The target is the LuxR-type helix-turn-helix domain of the transcriptional regulator GadE from Escherichia coli O6:H1: HKNSQLCFSHNQFKIMQLILKNKNESNITSTLNISQQTLKIQKFNIMYKLKLRRMSDIVTLGITSY

The starting design is an antibody Fv: VH: QVQLQQSGAELMKPGASVKISCKATGYTFTTYYMAWVKQRPGHGLEWIGEINPYNGETNYNEKFKGKATFTADTSSNTAYMQLSSLTSEDSAVYYCARYELDGGALDYWGQGTTLTVSS VL: DIQMTQTTSSLSASLGDRVTISCRASQDIGLYLNWYQQKPDGTVKLLIYYTNKLQSGVPSRFSGSGSGTDYSLTISNLEQEDIATYFCQQDSDYYATFGGGTKLEIK

This is the structural model for those sequences.
């Protein structure tokens, strides 16, 4: 279903971009001015939307085509 | 601090069922998958399966389908494993363990629950 | 099924020694290899994840290496607290599979 709703928040989108650029948690939390706990919750939300069990699989989904 | 607190030791008869609990504190229970692991003396560690506490979805090792049933109670932040039709082969220490989000390693483990099924 | 083999079931070494524990996978598992320590009291903790990344709070004398099917855990400057059984574990196929464990004893 090509029109399935995959809506990412601004921070979720930035988190994905930073992870794909191999940034660590400190860089991500500093860049986005969020707590470590908020980052963990957002990682789960991203994984749930993408149907992933772990964030490292984001690379294998070909999301790098952006 | 992350802690997984398991229920106490159980002594059971063959044919019975048992339910082992794993109470999570120190983190958001619904954002991490939970694994269950079996350890018999001399047999190492054996993955039973996992549950997503957010939606209750489970994945079982084929060897344990029909033996183990996982549930999660988000109001008490507690995961459960029920083992049915107990035999002496079920005598073991059982662990719950949390998956970390990035690589999926098991970063925190419960203290273990010893189950003894009388022969 | 992916099988994980630790051919050395027990190993004895002296304080201060450097020890290498081996783990072999039955097929290519990439970097999805983790190492766990189980103390004699049953306590289990993660040491190394993703082949060579050190878990927070783990002493730097622990390190991991490997690729493909062959992996190693290295412990330098052995300390008394390192008495434990060490398990490798793969999760490349979402079925977590553990090696048989290597029990480390210190003379």
């Amino acid at each position: 279903h090509k029109n399935s709703q995959l809506c990412f928040s601004h921070n979720q989108f930035k988190i994905m971009q930073l992870i794909l650029k191999n940034k660590n948690e400190s860089n991500i939390t500093s860049t986005l001015n969020i707590s470590q706990q908020t980052l963990k919750i957002q990682k789960f939300n991203i994984m749930y939307k993408l149907k992933l069990r772990r964030m490292s699989d984001i690379v294998t989904l070909g999301i790098t085509s952006y | 601090q992350v802690q997984l607190q398991q229920s106490g030791a159980e002594l059971m008869k063959p044919g019975a069922s048992v339910k082992i609990s794993c109470k999570a504190t120190g983190y958001t229970f619904t954002t991490y998958y939970m694994a269950w692991v079996k350890q018999r003396p001399g047999h190492g560690l054996e993955w039973i399966g996992e549950i997503n506490p957010y939606n209750g979805e489970t994945n079982y090792n084929e060897k344990f389908k029909g033996k183990a049933t996982f549930t999660a109670d988000t109001s008490s932040n507690t995961a459960y494993m029920q083992l049915s039709s107990l035999t002496s082969e079920d005598s073991a220490v059982y662990y719950c363990a949390r998956y970390e989000l990035d690589g999926g390693a098991l970063d925190y483990w419960g203290q273990g629950t010893t189950l003894t099924v009388s022969s | 099924d992916i099988q994980m083999t630790q051919t050395t079931s027990s190993l004895s070494a002296s304080l201060g020694d450097r020890v290498t524990i081996s783990c072999r996978a039955s097929q290519d598992i990439g970097l999805y290899l983790n190492w766990y320590q189980q103390k004699p009291d049953g306590t289990v903790k993660l040491l190394i994840y993703y082949t060579n990344k050190l878990q927070s709070g783990v002493p730097s004398r622990f390190s991991g290496s490997g690729s493909g099917t062959d992996y190693s855990l290295t412990i330098s400057n052995l300390e008394q607290e390192d008495i434990a059984t060490y398990f490798c574990q793969q999760d490349s196929d979402y079925y977590a599979t553990f090696g048989g464990g290597t029990k480390l004893e210190i003379k």

Residues are numbered sequentially along each chain, and binder residues carry the prefix VH or VL. The site on GadE combines a helical face, where Phe44, Met47 and Tyr48 lie beside Lys40 and Lys43, with a largely polar stretch running from the loop residues Arg53 and Arg54 into Met55, Ser56 and Asp57. Every structure and outcome described here is a computational prediction, not a measurement. Each candidate is made from, and compared with, the baseline, meaning the best design so far.

The first candidate is VH Y54L + Y99I + D102W. VH Tyr54 rests against Phe44 and Tyr48 and VH Tyr99 against Arg53, while VH Asp102 forms a salt bridge with Lys43 and backbone hydrogen bonds with Met55 and Ser56. The candidate ranks far lower and has no reliable pose. Losing the salt bridge and both aromatic contacts could explain this, though their effects cannot be separated.

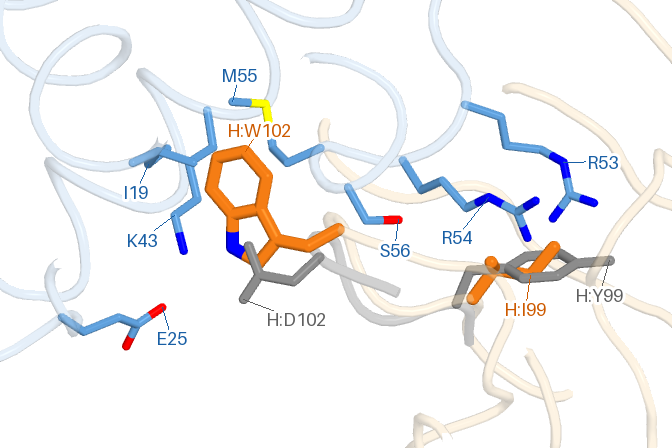
VH D102W + Y99I overlaid on the baseline pose, with old side chains gray, new ones orange and target residues, including Lys43, Arg53 and Ser56, blue. The close-ups each come from a single predicted structure, whose polar contacts are dashed; a bond that most other predictions lack is treated as absent in the text.

VH Y54N + VH Y99L + VL Y94V replaces the same two tyrosines along with VL Tyr94, which lies against Arg53 and Arg54 and hydrogen-bonds to Asp57. The combination is computed to be strongly unfavorable. Its placement is uncertain, but the smaller side chains probably cannot cover the surface that the rings do.

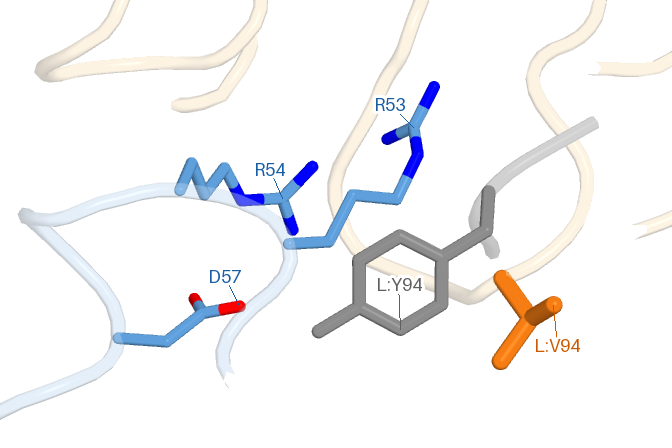
VL Y94V beside target Arg53, Arg54 and Asp57.

VH L101D changes a CDR-H3 leucine that sits among Lys40, Lys43 and Met47 and pairs its backbone with Met55. The mutation is predicted to impair binding, and no dependable pose emerges. Although the lysines might attract a carboxylate, their aliphatic stems and Met47 seem to make a better setting for a nonpolar group.

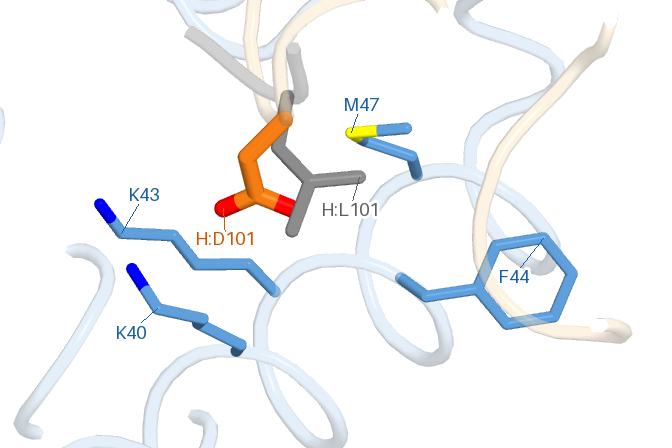
VH L101D overlaid on the baseline pose, with target Lys40, Lys43, Phe44 and Met47.

In VH Y33V + E50Q + Y54G, two mutations concern Arg53, which lies against VH Tyr33 and forms a salt bridge with VH Glu50; the third concerns the ring facing Phe44 and Tyr48. This candidate ranks much lower, with no convincing complex. It presumably gives up charge pairing and packing at once.

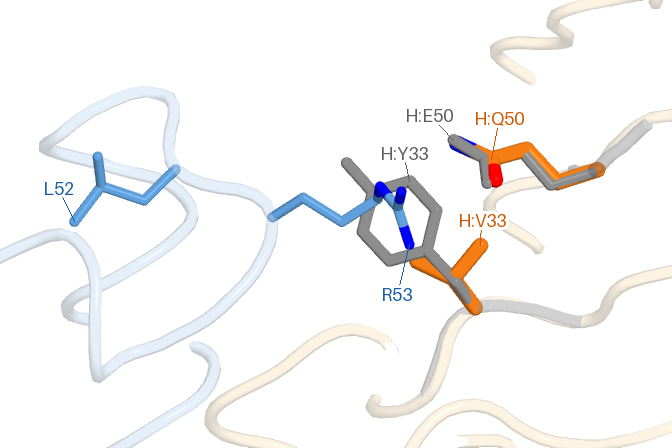
VH E50Q + Y33V overlaid on the baseline pose, near target Leu52 and Arg53.

VH N52H places an imidazole in CDR-H2, where the asparagine only grazes Phe44 and Tyr48. The mutation is computed to be unfavorable. The new contacts cannot be trusted, but a rigid, polar ring may fit poorly against this aromatic patch.

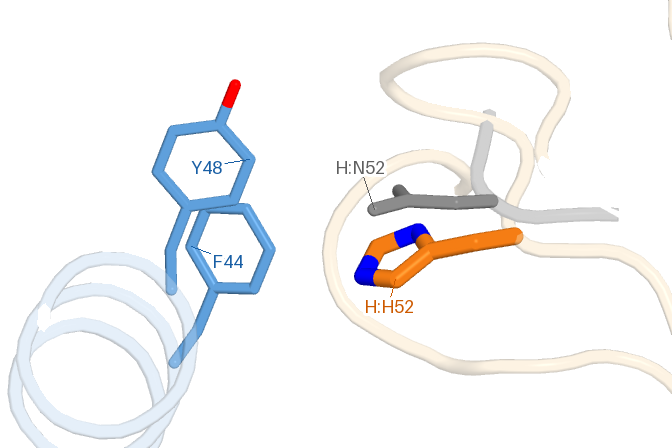
VH N52H facing target Phe44 and Tyr48.

Nearby, VH N55L puts a hydrophobic side chain in place of an asparagine that lightly touches Tyr48. The candidate ranks lower. Its pose is unresolved, and so slight an original contact does not explain the result.

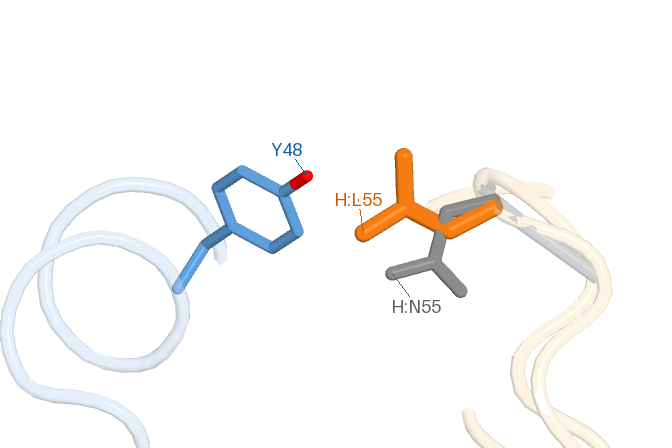
VH N55L overlaid on the baseline pose, beside target Tyr48.

VH L101V + VL S92R shortens the leucine next to Lys40, Lys43 and Met47 and replaces a serine at the fringe of Arg54. Together they are predicted to impair binding, leaving the arrangement of the complex in doubt. Valine may not reach far enough, or the new arginine may be repelled by Arg54.

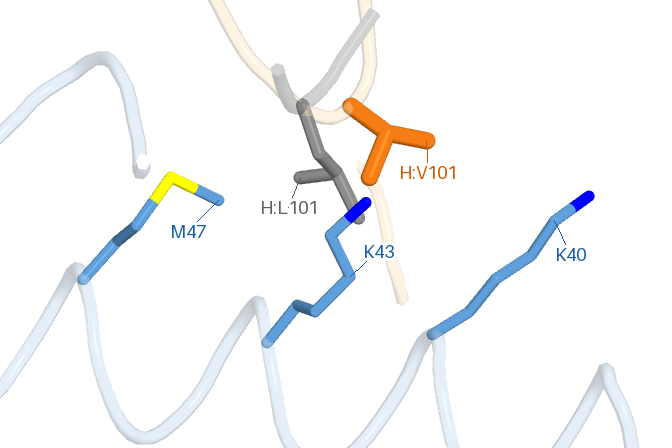
VH L101V among target Lys40, Lys43 and Met47.

VH Y32H + L101P alters a tyrosine in marginal contact with Lys40 and the leucine whose backbone pairs with Met55. The pair is computed to be highly unfavorable and yields no credible pose. Proline lacks an amide hydrogen and restricts the backbone, so it may disturb that pairing, although the histidine could also contribute.

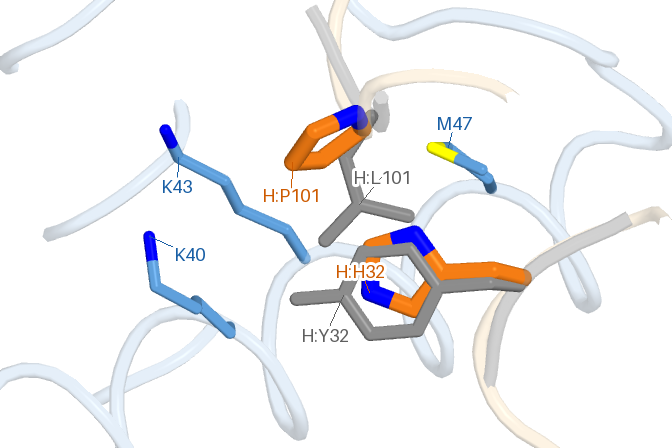
VH L101P + Y32H overlaid on the baseline pose, with target Lys40, Lys43 and Met47.

VH L101D + D102R puts an acid at the leucine beside Lys40 and Lys43 and reverses the charge of VH Asp102, which bridges to Lys43 but also lies near the like-charged Glu25. The candidate ranks far below the baseline and cannot be placed with confidence. Any attraction to Glu25 is probably outweighed by losing the leucine's packing and setting a positive charge against Lys43.

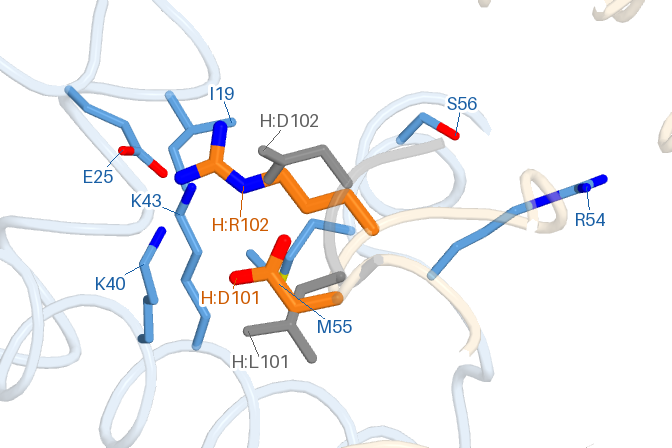
VH D102R + L101D overlaid on the baseline pose, near target Glu25, Lys40, Lys43 and Met55.

VH T31S + L101M trims a methyl group from the threonine lying on Phe44 and puts an unbranched side chain at the leucine beside Met47 and the lysines. These mutations are predicted to impair binding. No firm pose is available, but since both roughly preserve polarity, side-chain shape may matter at one or both positions.

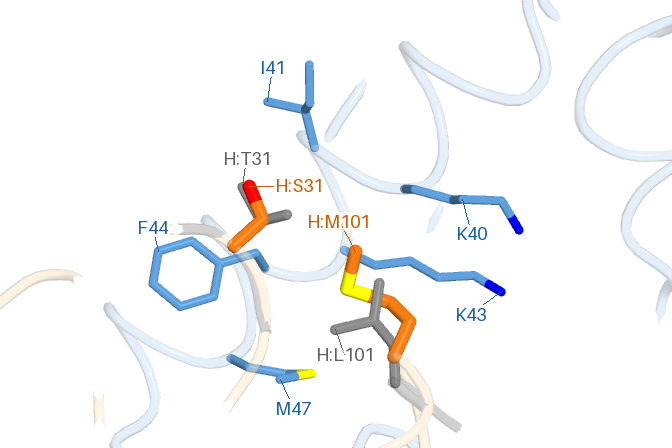
VH L101M + T31S overlaid on the baseline pose, near target Lys40, Lys43, Phe44 and Met47.

VH D102E + VL D91G + VL S92T lengthens the acid paired with Lys43 and changes two neighbors of Arg54: VL Asp91 holds it by a salt bridge and a backbone hydrogen bond, while VL Ser92 brushes it. The set is computed to be very unfavorable, with no well-defined pose. Glutamate may misplace the charge, and glycine both removes a salt bridge and could loosen CDR-L3.

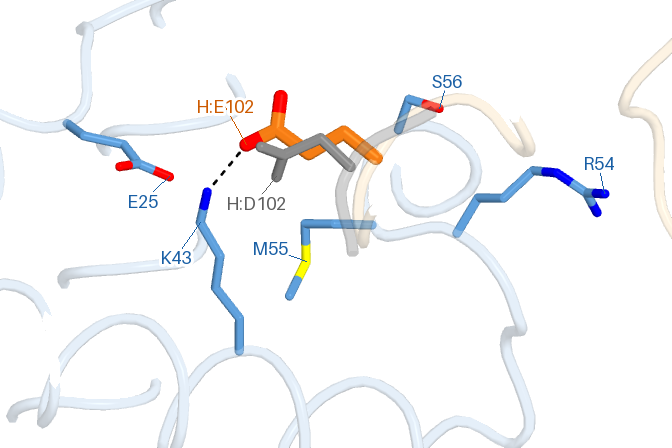
VH D102E with target Glu25, Lys43, Arg54, Met55 and Ser56.

VH G103H adds a side chain to a CDR-H3 glycine that makes only glancing contact with Arg54 and Ser56. The mutation is predicted to improve binding greatly, and this candidate becomes the baseline. The histidine itself still only skims those residues, but VL Asp91 gains a salt bridge with Arg53 and VL Ser92 a backbone hydrogen bond to Arg54. The benefit therefore appears indirect: replacing a flexible glycine may steady CDR-H3 and help seat VL against the arginines.

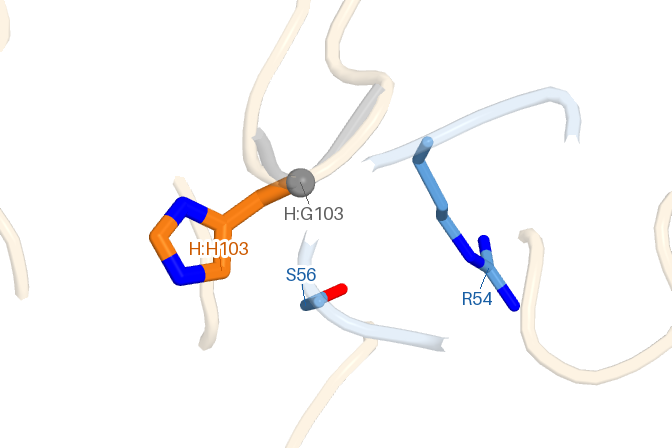
VH G103H beside target Arg54 and Ser56.

VH Y99W + VL D91E + VL Y94H keeps an aromatic or acidic residue wherever there was one. In the baseline, VH Tyr99 leans on Arg53, VL Asp91 bridges both arginines, and VL Tyr94 contacts Arg54 and hydrogen-bonds to Asp57. The candidate ranks much lower and lacks a trustworthy pose, suggesting that the arginine loop requires a particular geometry as well as a particular chemistry.

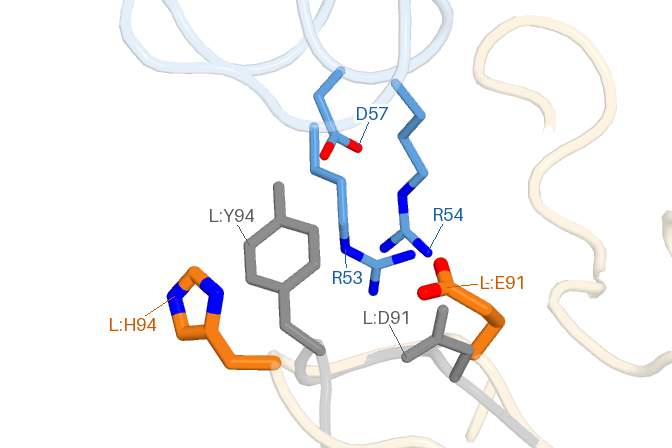
VL D91E + Y94H overlaid on the baseline pose, with target Arg53, Arg54 and Asp57.

VL Y94G changes only the tyrosine that meets Arg54 and Asp57. It is computed to be unfavorable. Glycine retains just a faint contact with Arg53, and other interactions disappear: the hydrogen bond from VL Tyr32 to Ser56, the bridge from VL Asp91 to Arg53, and the backbone bond between VL Ser92 and Arg54. The ring probably helps position the surrounding VL surface.

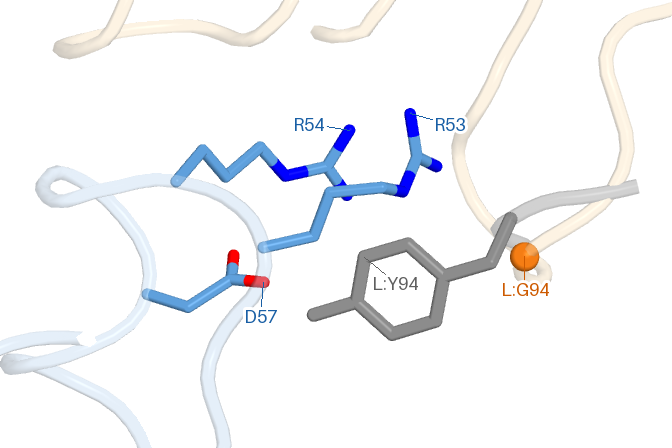
VL Y94G near target Arg53, Arg54 and Asp57.

VH T28I + VH N52L + VL D93S replaces a threonine hydrogen-bonded to Gln37, the asparagine at the edge of Phe44 and Tyr48, and an aspartate with no persistent target contact. The candidate ranks higher, and all three mutations are carried forward. VH Ile28 packs against Gln37 and Ile41, VH Leu52 settles onto Phe44 and Tyr48, and VL Ser93 still makes no lasting contact. Broader nonpolar coverage of the helix is the likely reason, and leucine may suit the aromatic patch better than histidine, though no single mutation can be credited.

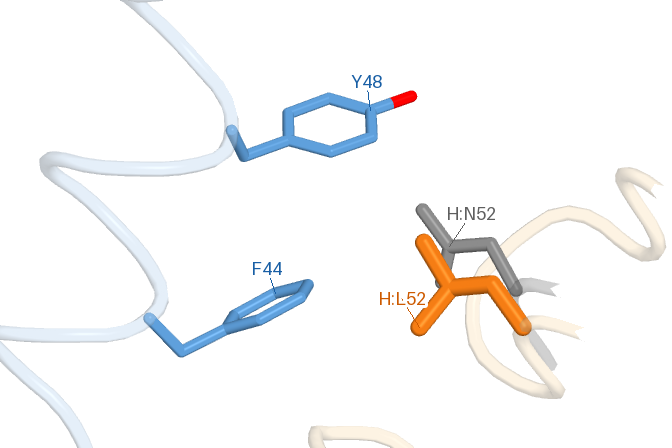
VH N52L facing target Phe44 and Tyr48.

VH T31I + VL D91Q enlarges the threonine on Phe44 and neutralizes the aspartate, whose salt bridge and backbone hydrogen bond now involve only Arg54. The pair is predicted to improve binding and enters the baseline. VH Ile31 reaches Lys40 as well as Phe44, while VL Gln91 keeps the backbone bond without the salt bridge. The added packing may supply the gain; in this background, at least, a charge at VL position 91 appears dispensable.

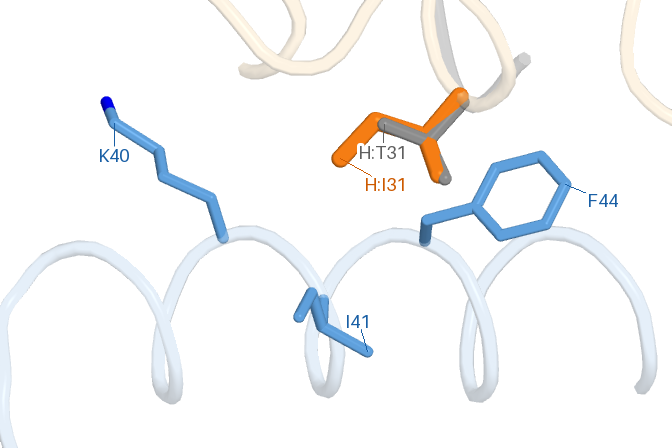
VH T31I with target Lys40, Ile41 and Phe44.

VH L101R introduces a long, basic side chain at the leucine, which in this baseline rests on Lys40 and Met47. This candidate ranks lower. The arginine preserves the backbone pairing with Met55, hydrogen-bonds to the backbone of Lys40 and lies along Phe44 and Met47, but VH Asp102 loses its packing against Lys43. As with aspartate, the cost may come from putting a charge in a nonpolar niche, here compounded by the neighboring lysines.

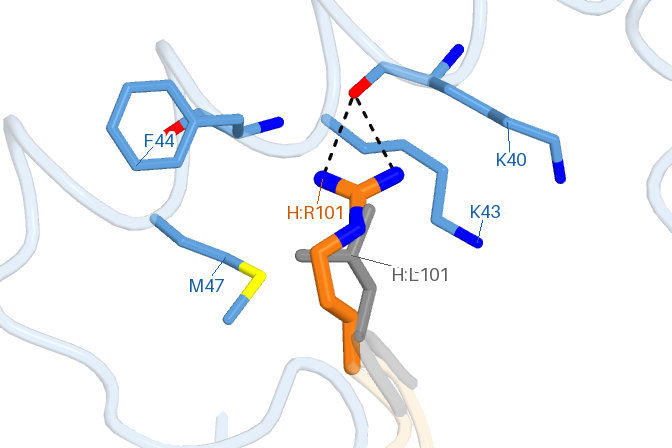
VH L101R among target Lys40, Lys43, Phe44 and Met47.

VH Y32W + L52R + Y54V enlarges the tyrosine that grazes Lys40 and replaces both CDR-H2 residues covering Phe44 and Tyr48. The combination is computed to be unfavorable. VH Trp32 now presses on Lys40, VH Ile31 reaches Ile41 and VL Tyr32 hydrogen-bonds to Ser56. However, VH Arg52 retains only Tyr48, VH Val54 retains only Phe44, and VH Asp102 no longer packs against Lys43. Thinner coverage of the aromatic pair plausibly outweighs the added contacts.

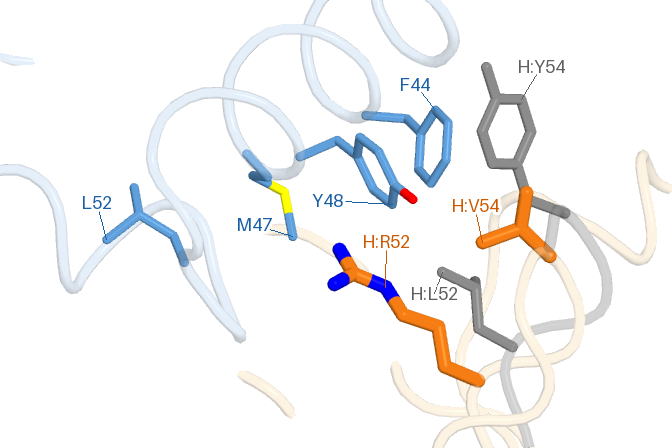
VH L52R + Y54V near target Phe44, Met47 and Tyr48.

The best design overall carries VH T28I + T31I + N52L + G103H and VL D91Q + D93S. It ranks far higher than the starting design, and its interface is predicted with confidence.

Its sequence is: VH: QVQLQQSGAELMKPGASVKISCKATGYIFTIYYMAWVKQRPGHGLEWIGEILPYNGETNYNEKFKGKATFTADTSSNTAYMQLSSLTSEDSAVYYCARYELDHGALDYWGQGTTLTVSS VL: DIQMTQTTSSLSASLGDRVTISCRASQDIGLYLNWYQQKPDGTVKLLIYYTNKLQSGVPSRFSGSGSGTDYSLTISNLEQEDIATYFCQQQSSYYATFGGGTKLEIK

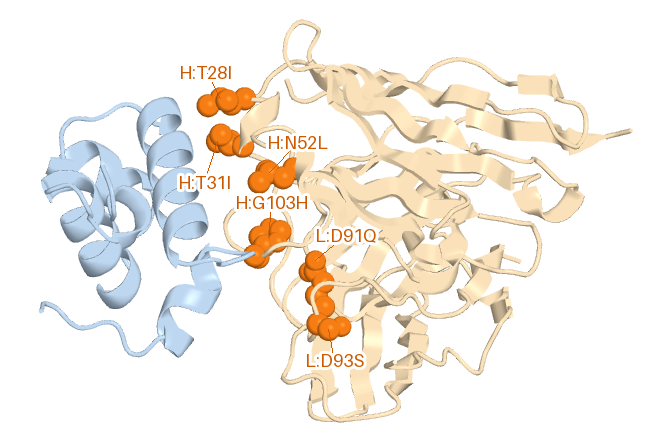
The whole final complex, with GadE pale blue, the Fv pale orange and side chains that differ from the start as orange spheres.

On the helical face of GadE, the predictions favor broad nonpolar coverage: VH Ile28 against Gln37 and Ile41, VH Ile31 against Lys40 and Phe44, and VH Leu52 and Tyr54 together over Phe44 and Tyr48, with VH Asn55 hydrogen-bonding to Tyr48. In CDR-H3 they favor VH Leu101 beside Met47 and VH Asp102 paired with Lys43, on a backbone that hydrogen-bonds to Met55 and Ser56. Histidine is preferred to glycine at VH position 103, apparently for an indirect reason.

Around the arginine loop, the preferred partners are aromatic and polar. VH Tyr33 and the acidic VH Glu50 hold Arg53, VL Tyr32 engages Arg54 and Asp57, and VL Gln91 supplies a backbone hydrogen bond without needing a charge. VL Tyr94 is not among the main final contacts, but its removal ranks lower in an earlier baseline. The predictions argue against either charge at VH position 101, histidine at VH position 52 and leucine at VH position 55. On the less direct evidence of combined mutations, they also discourage proline at VH position 101, replacing VH Asp102, and exchanging interface tyrosines for smaller side chains.